# Side-chain replacements in a minibinder for a type I restriction enzyme R protein domain

The target is a Bacteroidota protein containing the N-terminal domain of a type I restriction enzyme R protein. The binder is a helical minibinder of 91 residues.

Target sequence: MNLPDFEFKIKKENEKYQIFDRIRRTFVALTPEEWVRQNVVNHLIENLAYPANSIANEVSITYNKLKKRCDSIVYDDDFAPIVIAEYKAESVEITQTVFDQASVYNQKLNVPYLLISNGLVHLFCYVDRDNKKLLFFEQIPDYQSLITHRKSIS

Starting binder: MSREEELRKKAKEILKKLRESYKKRLEKEGEELTDDDIDYFLNKYHQAVFAAQQGDVDREDVEKLLKYVEDEELKEEVIKLLEELAEVANE

Folding the sequences together gives this model.
């Protein structure tokens, strides 16, 4: 994991590990992908000042009558989805194909930012629909910087 | 100010009232609501507001959201907001 260490509540039940998700307020199956989600989400909250109440995990959204189940959504301070996050297990390489698939679907949802992470590589970009291109950040921005960037392009 | 902008401003005001309401409930009930629990319910409010902006209001989800809200006037404010957001979305 290419992130600072966090302390998690982990339990073993019937030979299976579960991890406590502070956002969903429940224990969930600890899969390789779930491990990445929990570490990235805690990084957003603890190190990048994302408000916990602005993050949703495993949630469906509807936009222009399209339904999408999102691994995580971040809302802005105006009650709009601002980031869609997708997670992969650490063993899954973030290839151009994986990225292209996620970006095509997200372009239809009109959410301004996309985060794709396998825990080792974190790709964060602005989806510029007017110019049909993706503008990558060098790293995941803190929440205030993200909100400021969003307002500067509005 | 457009009606949409006015409703979003009202949504922010209601968010503050909900946070205070959940904090008071935690102190009164003797049940151990944590800051994570409050964040959970406020997240549900965020989801409900966004869904309403897309024309979707699920009354069962709204009832779950309001379960721990004691102030009946605040409950009515939440319901009215979500219905008005959905009306604008469906115009």
């Amino acid at each position: 994991m290419n992130l600072p260490d966090f302390e998690f509540k982990i339990k073993k039940e019937n030979e299976k590990y579960q991890i406590f998700d502070r956002i969903r307020r429940t224990f969930v199956a600890l899969t390789p992908e779930e491990w990445v989600r929990q570490n990235v989400v805690n990084h957003l909250i603890e190190n990048l000042a994302y408000p916990a109440n602005s993050i949703a995990n495993e949630v469906s959204i509807t936009y222009n009558k399209l339904k999408k189940r999102c691994d995580s959504i971040v809302y802005d301070d105006d009650f709009a989805p601002i980031v869609i996050a997708e997670y992969k297990a650490e063993s899954v390489e973030i290839t151009q194909t994986v990225f292209d698939q996620a970006s095509v679907y997200n372009q239809k949802l009109n959410v301004p930012y996309l985060l794709i992470s396998n825990g080792l590589v974190h790709l964060f970009c602005y989806v510029d629909r007017d110019n049909k291109k993706l503008l990558f950040f060098e790293q995941i921005p803190d929440y205030q910087s993200l909100i400021t960037h969003r307002k500067s392009i509005s | 100010m457009s009606r949409e902008e006015e409703l979003r401003k009202k949504a922010k005001e209601i968010l503050k009232k909900l946070r205070e309401s959940y904090k008071k409930r935690l102190e009164k009930e003797g049940e151990e609501l944590t800051d994570d629990d409050i964040d959970y319910f406020l997240n549900k409010y965020h989801q409900a507001v966004f869904a309403a902006q897309q024309g979707d209001v699920d009354r069962e989800d709204v009832e779950k959201l309001l379960k721990y809200v004691e102030d009946e006037e605040l409950k009515e404010e939440v319901i009215k907001l979500l219905e008005e957001l959905a009306e604008v979305a469906n115009e």

The site on the target takes in a basic stretch from R22 to R25, a short helix from A52 to S54, strand and loop residues between I55 and Y75, and a loop from D76 to P81. The binder meets it with its first two helices.

All structures and outcomes here are model predictions, not experimental results. Each step makes replacements in the template, meaning the best design so far, and is compared with it.

## Step 1: R to Y at position 8

With R to Y at position 8, predicted binding comes out weaker than for the template. In the binder's first helix, R8 lies against the target's D78 and forms a salt bridge with it. Tyrosine makes no lasting contact, probably because it lacks the charge that draws arginine to the carboxylate.

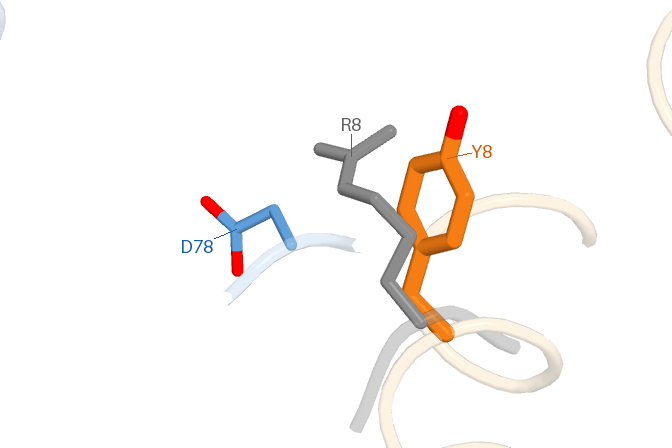
R to Y at position 8 beside target D78, with the old side chain in gray, the new one in orange and target residues in blue. The close-ups each come from a single predicted structure, whose polar contacts are dashed; the text counts only contacts that most of the models share.

## Step 2: Y to K at position 45

Changing Y to K at position 45 seems to hurt predicted binding badly. Y45, in the second helix, rests against the target's F79. With lysine, the model cannot place the binder reliably. A flexible, charged chain is plausibly a poor substitute for a ring beside phenylalanine.

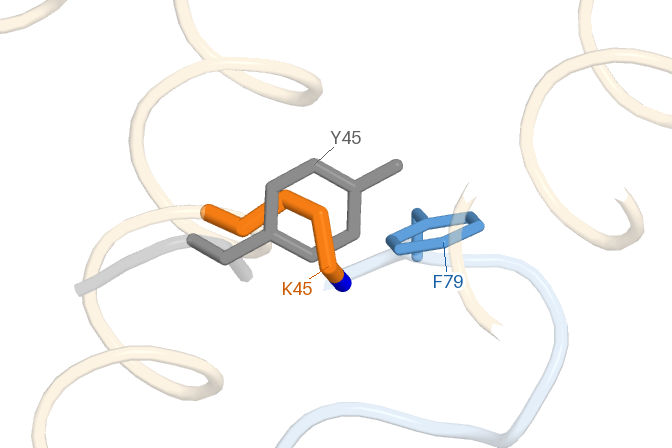
Y to K at position 45, with target F79.

## Step 3: L to A at position 15, L to K at position 42

Swap in L to A at position 15 and L to K at position 42, and the design ends up a weaker predicted binder. L15 in the first helix touches target F79, and L42 in the second touches target N53. The variant's placement is uncertain, and either loss of a greasy side chain could be responsible.

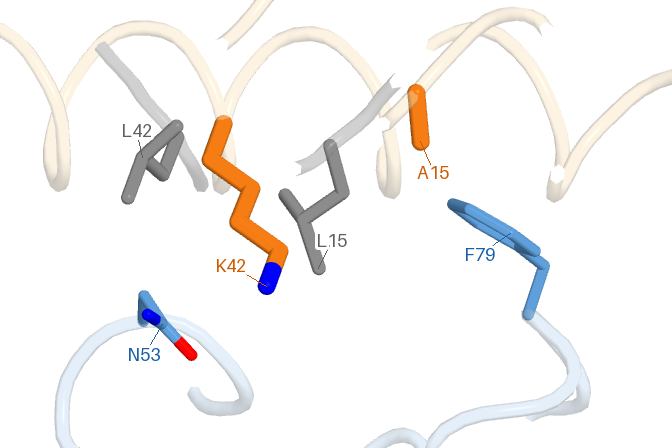
L to A at position 15 and L to K at position 42, with target N53 and F79.

## Step 4: V to W at position 49

With V to W at position 49, computed binding is weaker than for the template. V49, in the second helix, sits against target F79. Tryptophan keeps that contact and adds a hydrogen bond to the F79 backbone, so the contacts alone do not explain the decline. The large ring may be hard to accommodate.

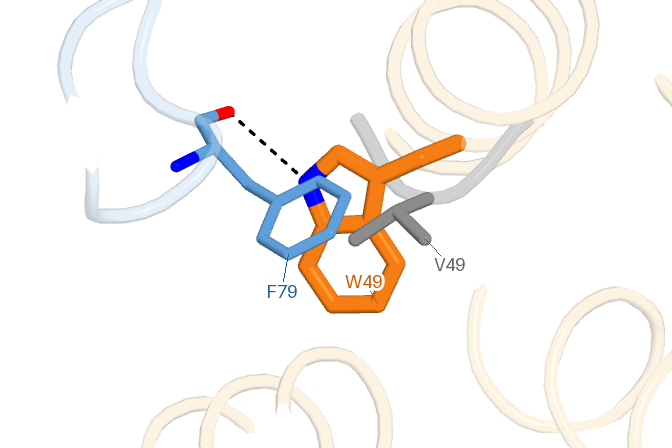
V to W at position 49, with target F79.

## Step 5: D to N at position 39, Y to N at position 45

Pairing D to N at position 39 with Y to N at position 45 appears to hurt modelled binding. In the template, D39 of the second helix touches target A52, and Y45 touches target F79. No dependable binding arrangement emerges for the variant. Losing the ring at 45 is a suspect, given step 2, but losing the charge at 39 may also matter.

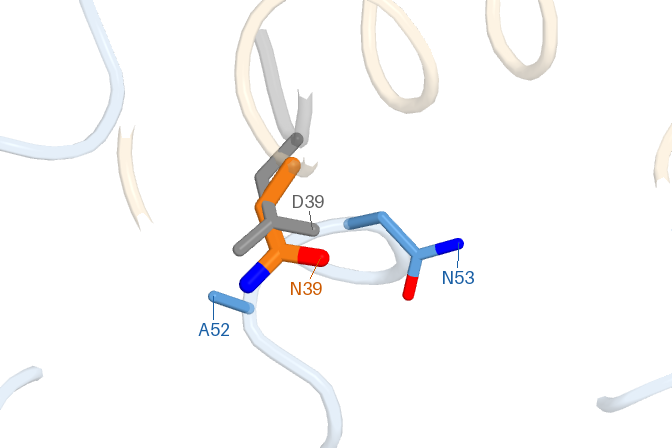
D to N at position 39, with target A52 and N53.

## Step 6: V to L at position 49

Swap V to L at position 49 and the binder ends up weaker in the prediction. Leucine still meets target F79. Elsewhere, the binder's D39 gains a hydrogen bond to target N53 and its H46 reaches target S54, but Y45 comes away from F79. As with tryptophan, extra bulk may disturb the fit around that ring.

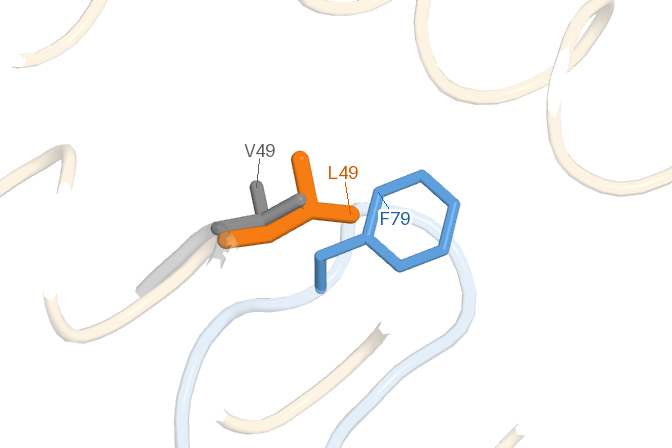
V to L at position 49, with target F79.

## Step 7: A to V at position 11, Y to A at position 40

With A to V at position 11 and Y to A at position 40, predicted binding comes out far weaker. A11 in the first helix lies against target F79, while Y40 in the second lies along target R24 and R25. The model finds no convincing placement for the variant. Crowding at 11 could explain this, as could removing a ring well suited to lying against arginines.

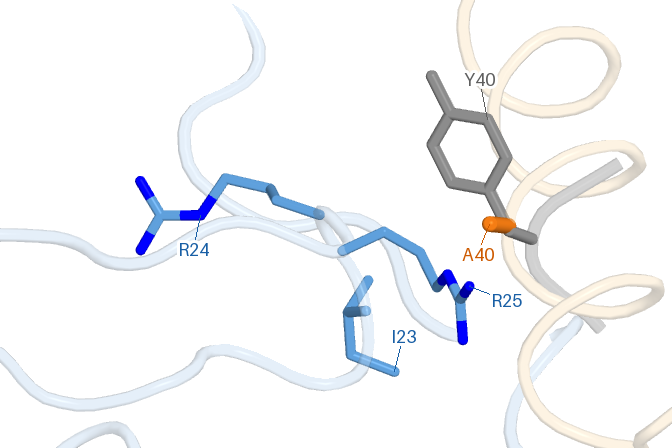
Y to A at position 40, with target I23, R24 and R25.

## Step 8: L to E at position 42

Changing L to E at position 42 looks neutral for predicted binding. Glutamate keeps leucine's contact with target N53 and adds a hydrogen bond to it. The cost of taking a carboxylate partly out of water may cancel that gain. L42 stays in the template.

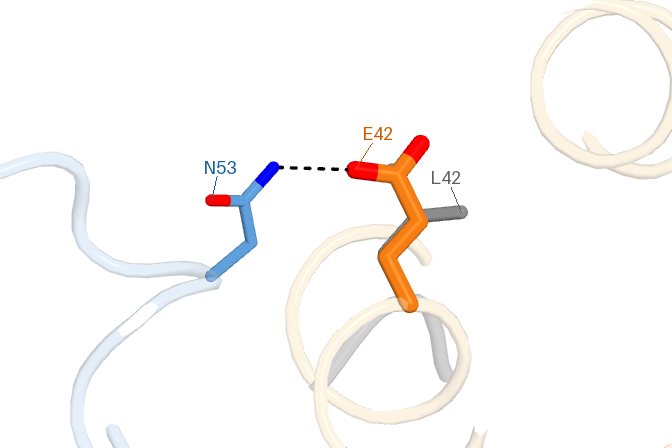
L to E at position 42, with target N53.

## Step 9: H to Y at position 46

Swap H to Y at position 46 and the design ends up a far stronger predicted binder. Histidine, in the second helix, touches only target F79, whereas tyrosine lies against both Y75 and F79. The binder's Q54 also picks up a contact with target Y63. The larger ring probably fills the space between the target's aromatic side chains more completely. This design becomes the template.

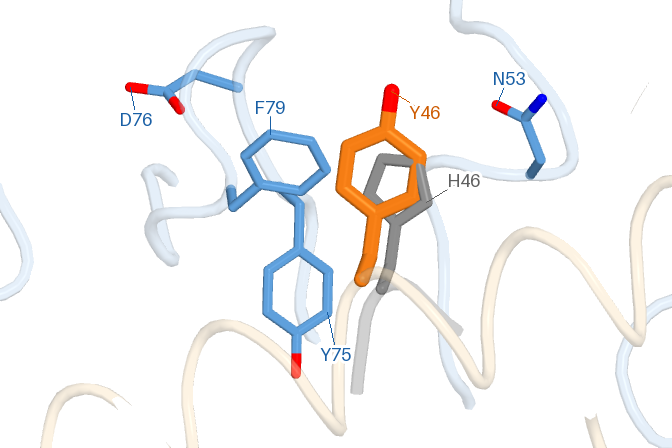
H to Y at position 46, with target N53, Y75, D76 and F79.

## Step 10: F to I at position 50

With F to I at position 50, modelled binding comes out weaker than for the new template. Here F50, in the second helix, rests against target Y63 and P81, while isoleucine meets Y75 and F79 instead. Farther off, the binder's D36 loses its salt bridge to target R22, and D37 and D39 lose close contact with target R25 and N53, respectively. The shorter, branched side chain may seat the whole helix differently.

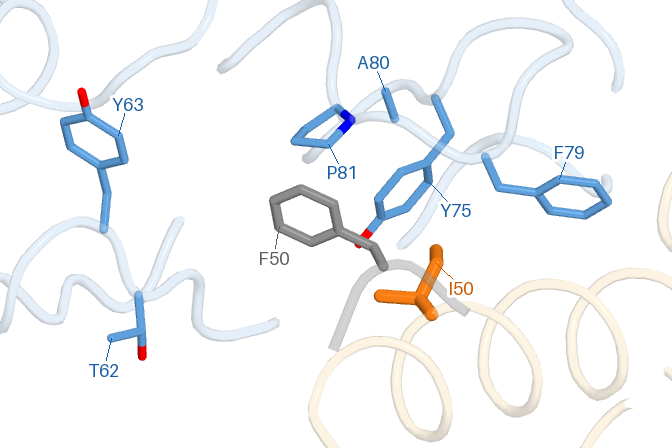
F to I at position 50, with target Y63, Y75, F79 and P81.

## Step 11: D to M at position 36

Changing D to M at position 36 seems to leave predicted binding about where it was. Early in the second helix, D36 forms a salt bridge with target R22. Methionine gives that up and lies against target R25, apparently an even trade. The template keeps D36.

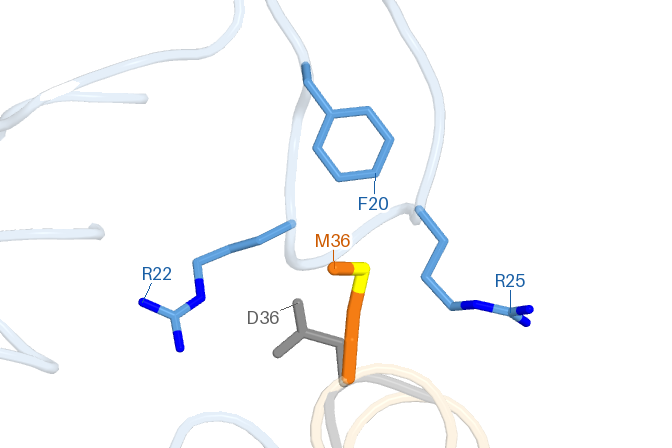
D to M at position 36, with target F20, R22 and R25.

## Step 12: D to G at position 56

Swap D to G at position 56 and the binder ends up with weaker computed binding. D56 sits in a binder loop and only grazes target T62, and glycine makes no steady contact. So faint a contact hardly explains the result, though glycine may also loosen the loop.

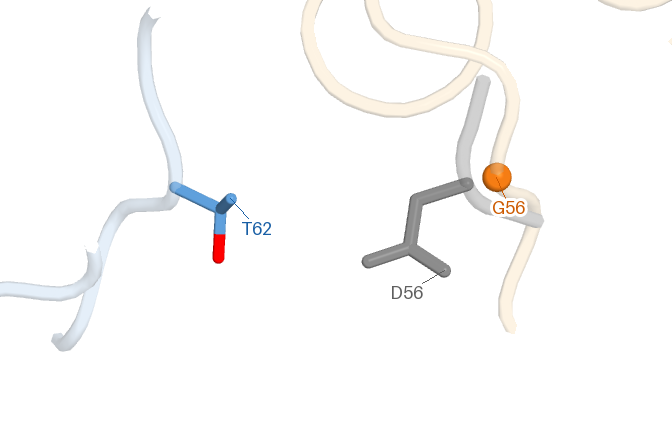
D to G at position 56, with target T62.

## Step 13: Y to L at position 45

With Y to L at position 45, predicted binding is weaker than for the template. Leucine still touches target F79, and the binder's R8 trades close packing with target D78 for a salt bridge. Together with the lysine and asparagine variants, this suggests that F79 prefers a broad ring here, and that being hydrophobic is not enough.

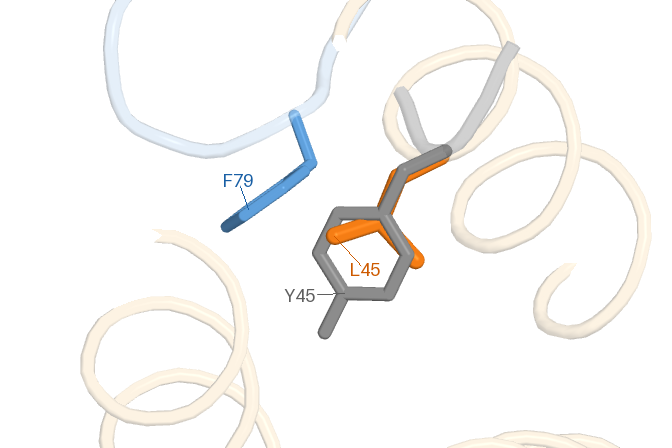
Y to L at position 45, with target F79.

## Step 14: D to R at position 39, V to P at position 49

Combining D to R at position 39 with V to P at position 49 appears very damaging to predicted binding. In the template, D39 touches target A52 and N53, and V49 touches target F79. The variant's position on the target is unresolved. Proline tends to break helices, and arginine reverses a charge while adding bulk, so either could be the cause.

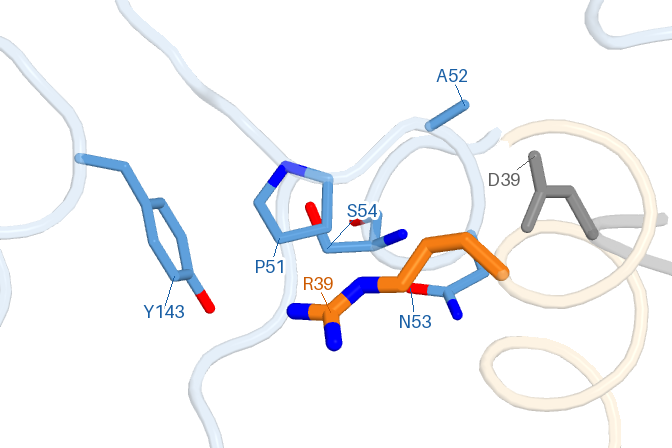
D to R at position 39, with the variant laid onto the earlier design's pose beside target A52, N53 and S54.

## Step 15: V to L at position 49, F to V at position 50

Swap in V to L at position 49 and F to V at position 50, and the design ends up a much weaker predicted binder. L49 stays against target F79, while V50 keeps target P81 but exchanges Y63 for Y75. The binder's Q54 leaves Y63 and hydrogen bonds to the target's T62 backbone. Binder Y45 loses F79, as in step 6, and binder Q47 loses Y75. Both replacements may contribute to this poorer fit.

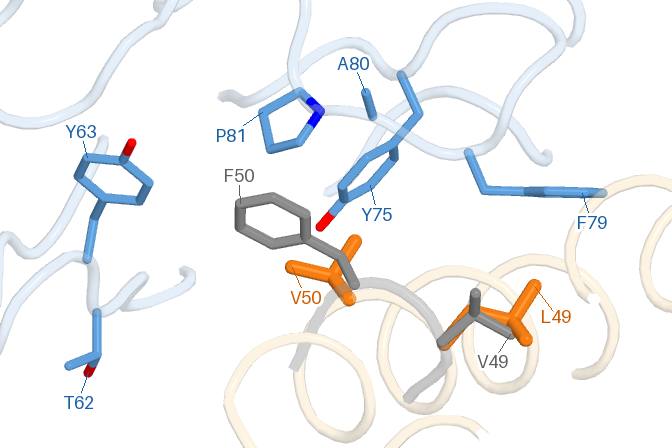
V to L at position 49 and F to V at position 50, with target Y63, Y75, F79 and P81.

## Step 16: F to Q at position 50

With F to Q at position 50, computed binding comes out far weaker than for the template. Like valine, glutamine touches target Y75 and P81 and misses Y63. A polar amide is probably a poor match for these largely nonpolar surroundings.

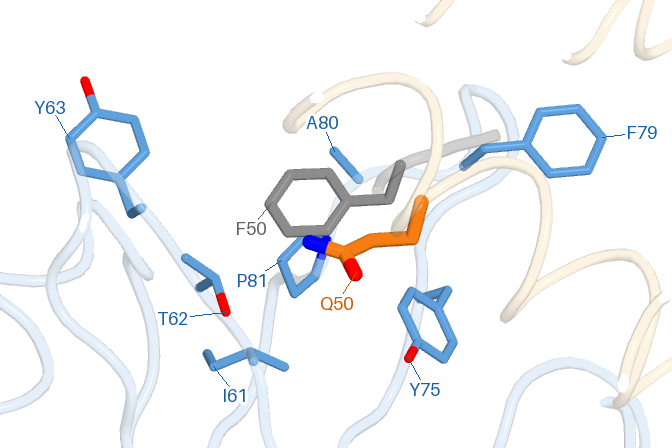
F to Q at position 50, with target Y63, Y75 and P81.

## Step 17: D to V at position 37, F to Y at position 50

Making D to V at position 37 together with F to Y at position 50 seems to hurt predicted binding. Early in the second helix, valine keeps D37's contact with target R25 but cannot form its salt bridge. Y50 keeps target P81, loses Y63 and hydrogen bonds to the target's T62 backbone. The lost charge pair is a plausible cause, though this step cannot separate the two replacements.

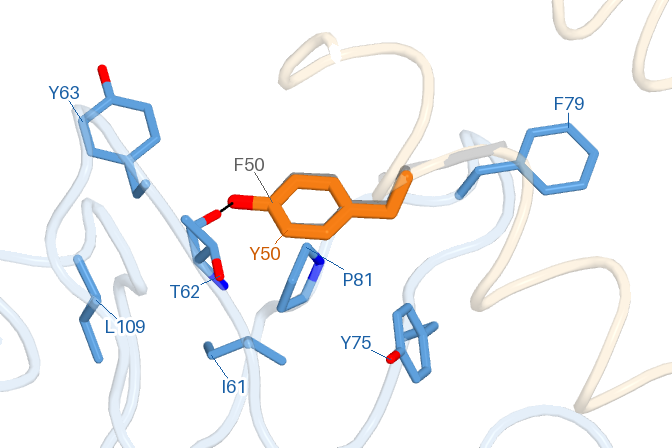
F to Y at position 50, with target T62, Y63 and P81.

## Step 18: F to Y at position 50, L to F at position 66

Swap in F to Y at position 50 and L to F at position 66, and the design ends up a stronger predicted binder. Y50 again rests against target P81 and bonds to the T62 backbone. Position 66, in the third helix, has no steady target contact before or after. The binder's D36 gains packing and a salt bridge with target R25, while D37 keeps its salt bridge but packs less closely, and L42 leaves target N53.

The new hydrogen bond may help, and F66 may act through the binder's fold, but neither replacement is tested alone. Both are carried forward.

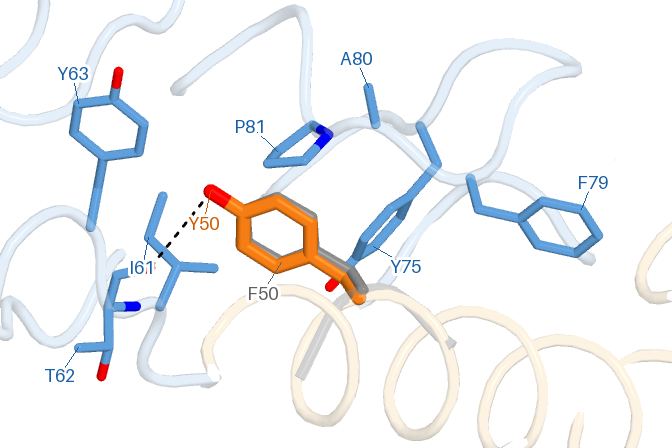
F to Y at position 50, with target T62, Y63 and P81.

## The final design

The best design comes from step 18 and carries H to Y at position 46, F to Y at position 50 and L to F at position 66. It is predicted to bind far better than the starting binder, and its interface is modelled with confidence.

Final binder: MSREEELRKKAKEILKKLRESYKKRLEKEGEELTDDDIDYFLNKYYQAVYAAQQGDVDREDVEKLFKYVEDEELKEEVIKLLEELAEVANE

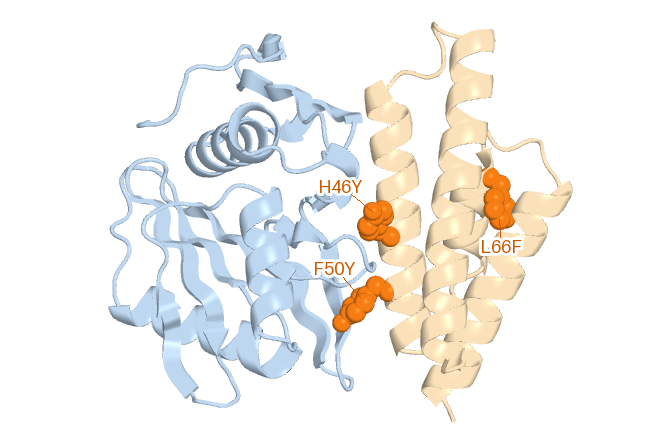
The final complex, with the target in pale blue, the binder in pale orange and side chains that differ from the start as orange spheres.

## What this target wants from a binder

The predictions favor close packing around the target's F79, supplied by binder A11, K12, Y45, Y46 and V49. Tyrosine at 46, which also reaches target Y75, gives the clearest gain. Position 45 does best with its ring, and position 49 with compact valine. Position 50 favors an aromatic side chain against target P81, with tyrosine also able to bond to the T62 backbone.

Around this patch, the predictions favor complementary charge: binder R8 and K12 near target D78, and binder D36, D37 and Y40 along the target's arginines. Binder N43 bonds to the backbone of target N53 and I55, though it is never varied. Positions 36 and 42 show some freedom, tolerating methionine and glutamate, respectively.

The modelled results argue against nonaromatic side chains at 45 or 50, extra bulk at 49, tyrosine at 8 and glycine at 56. They also show that an added hydrogen bond does not guarantee stronger predicted binding.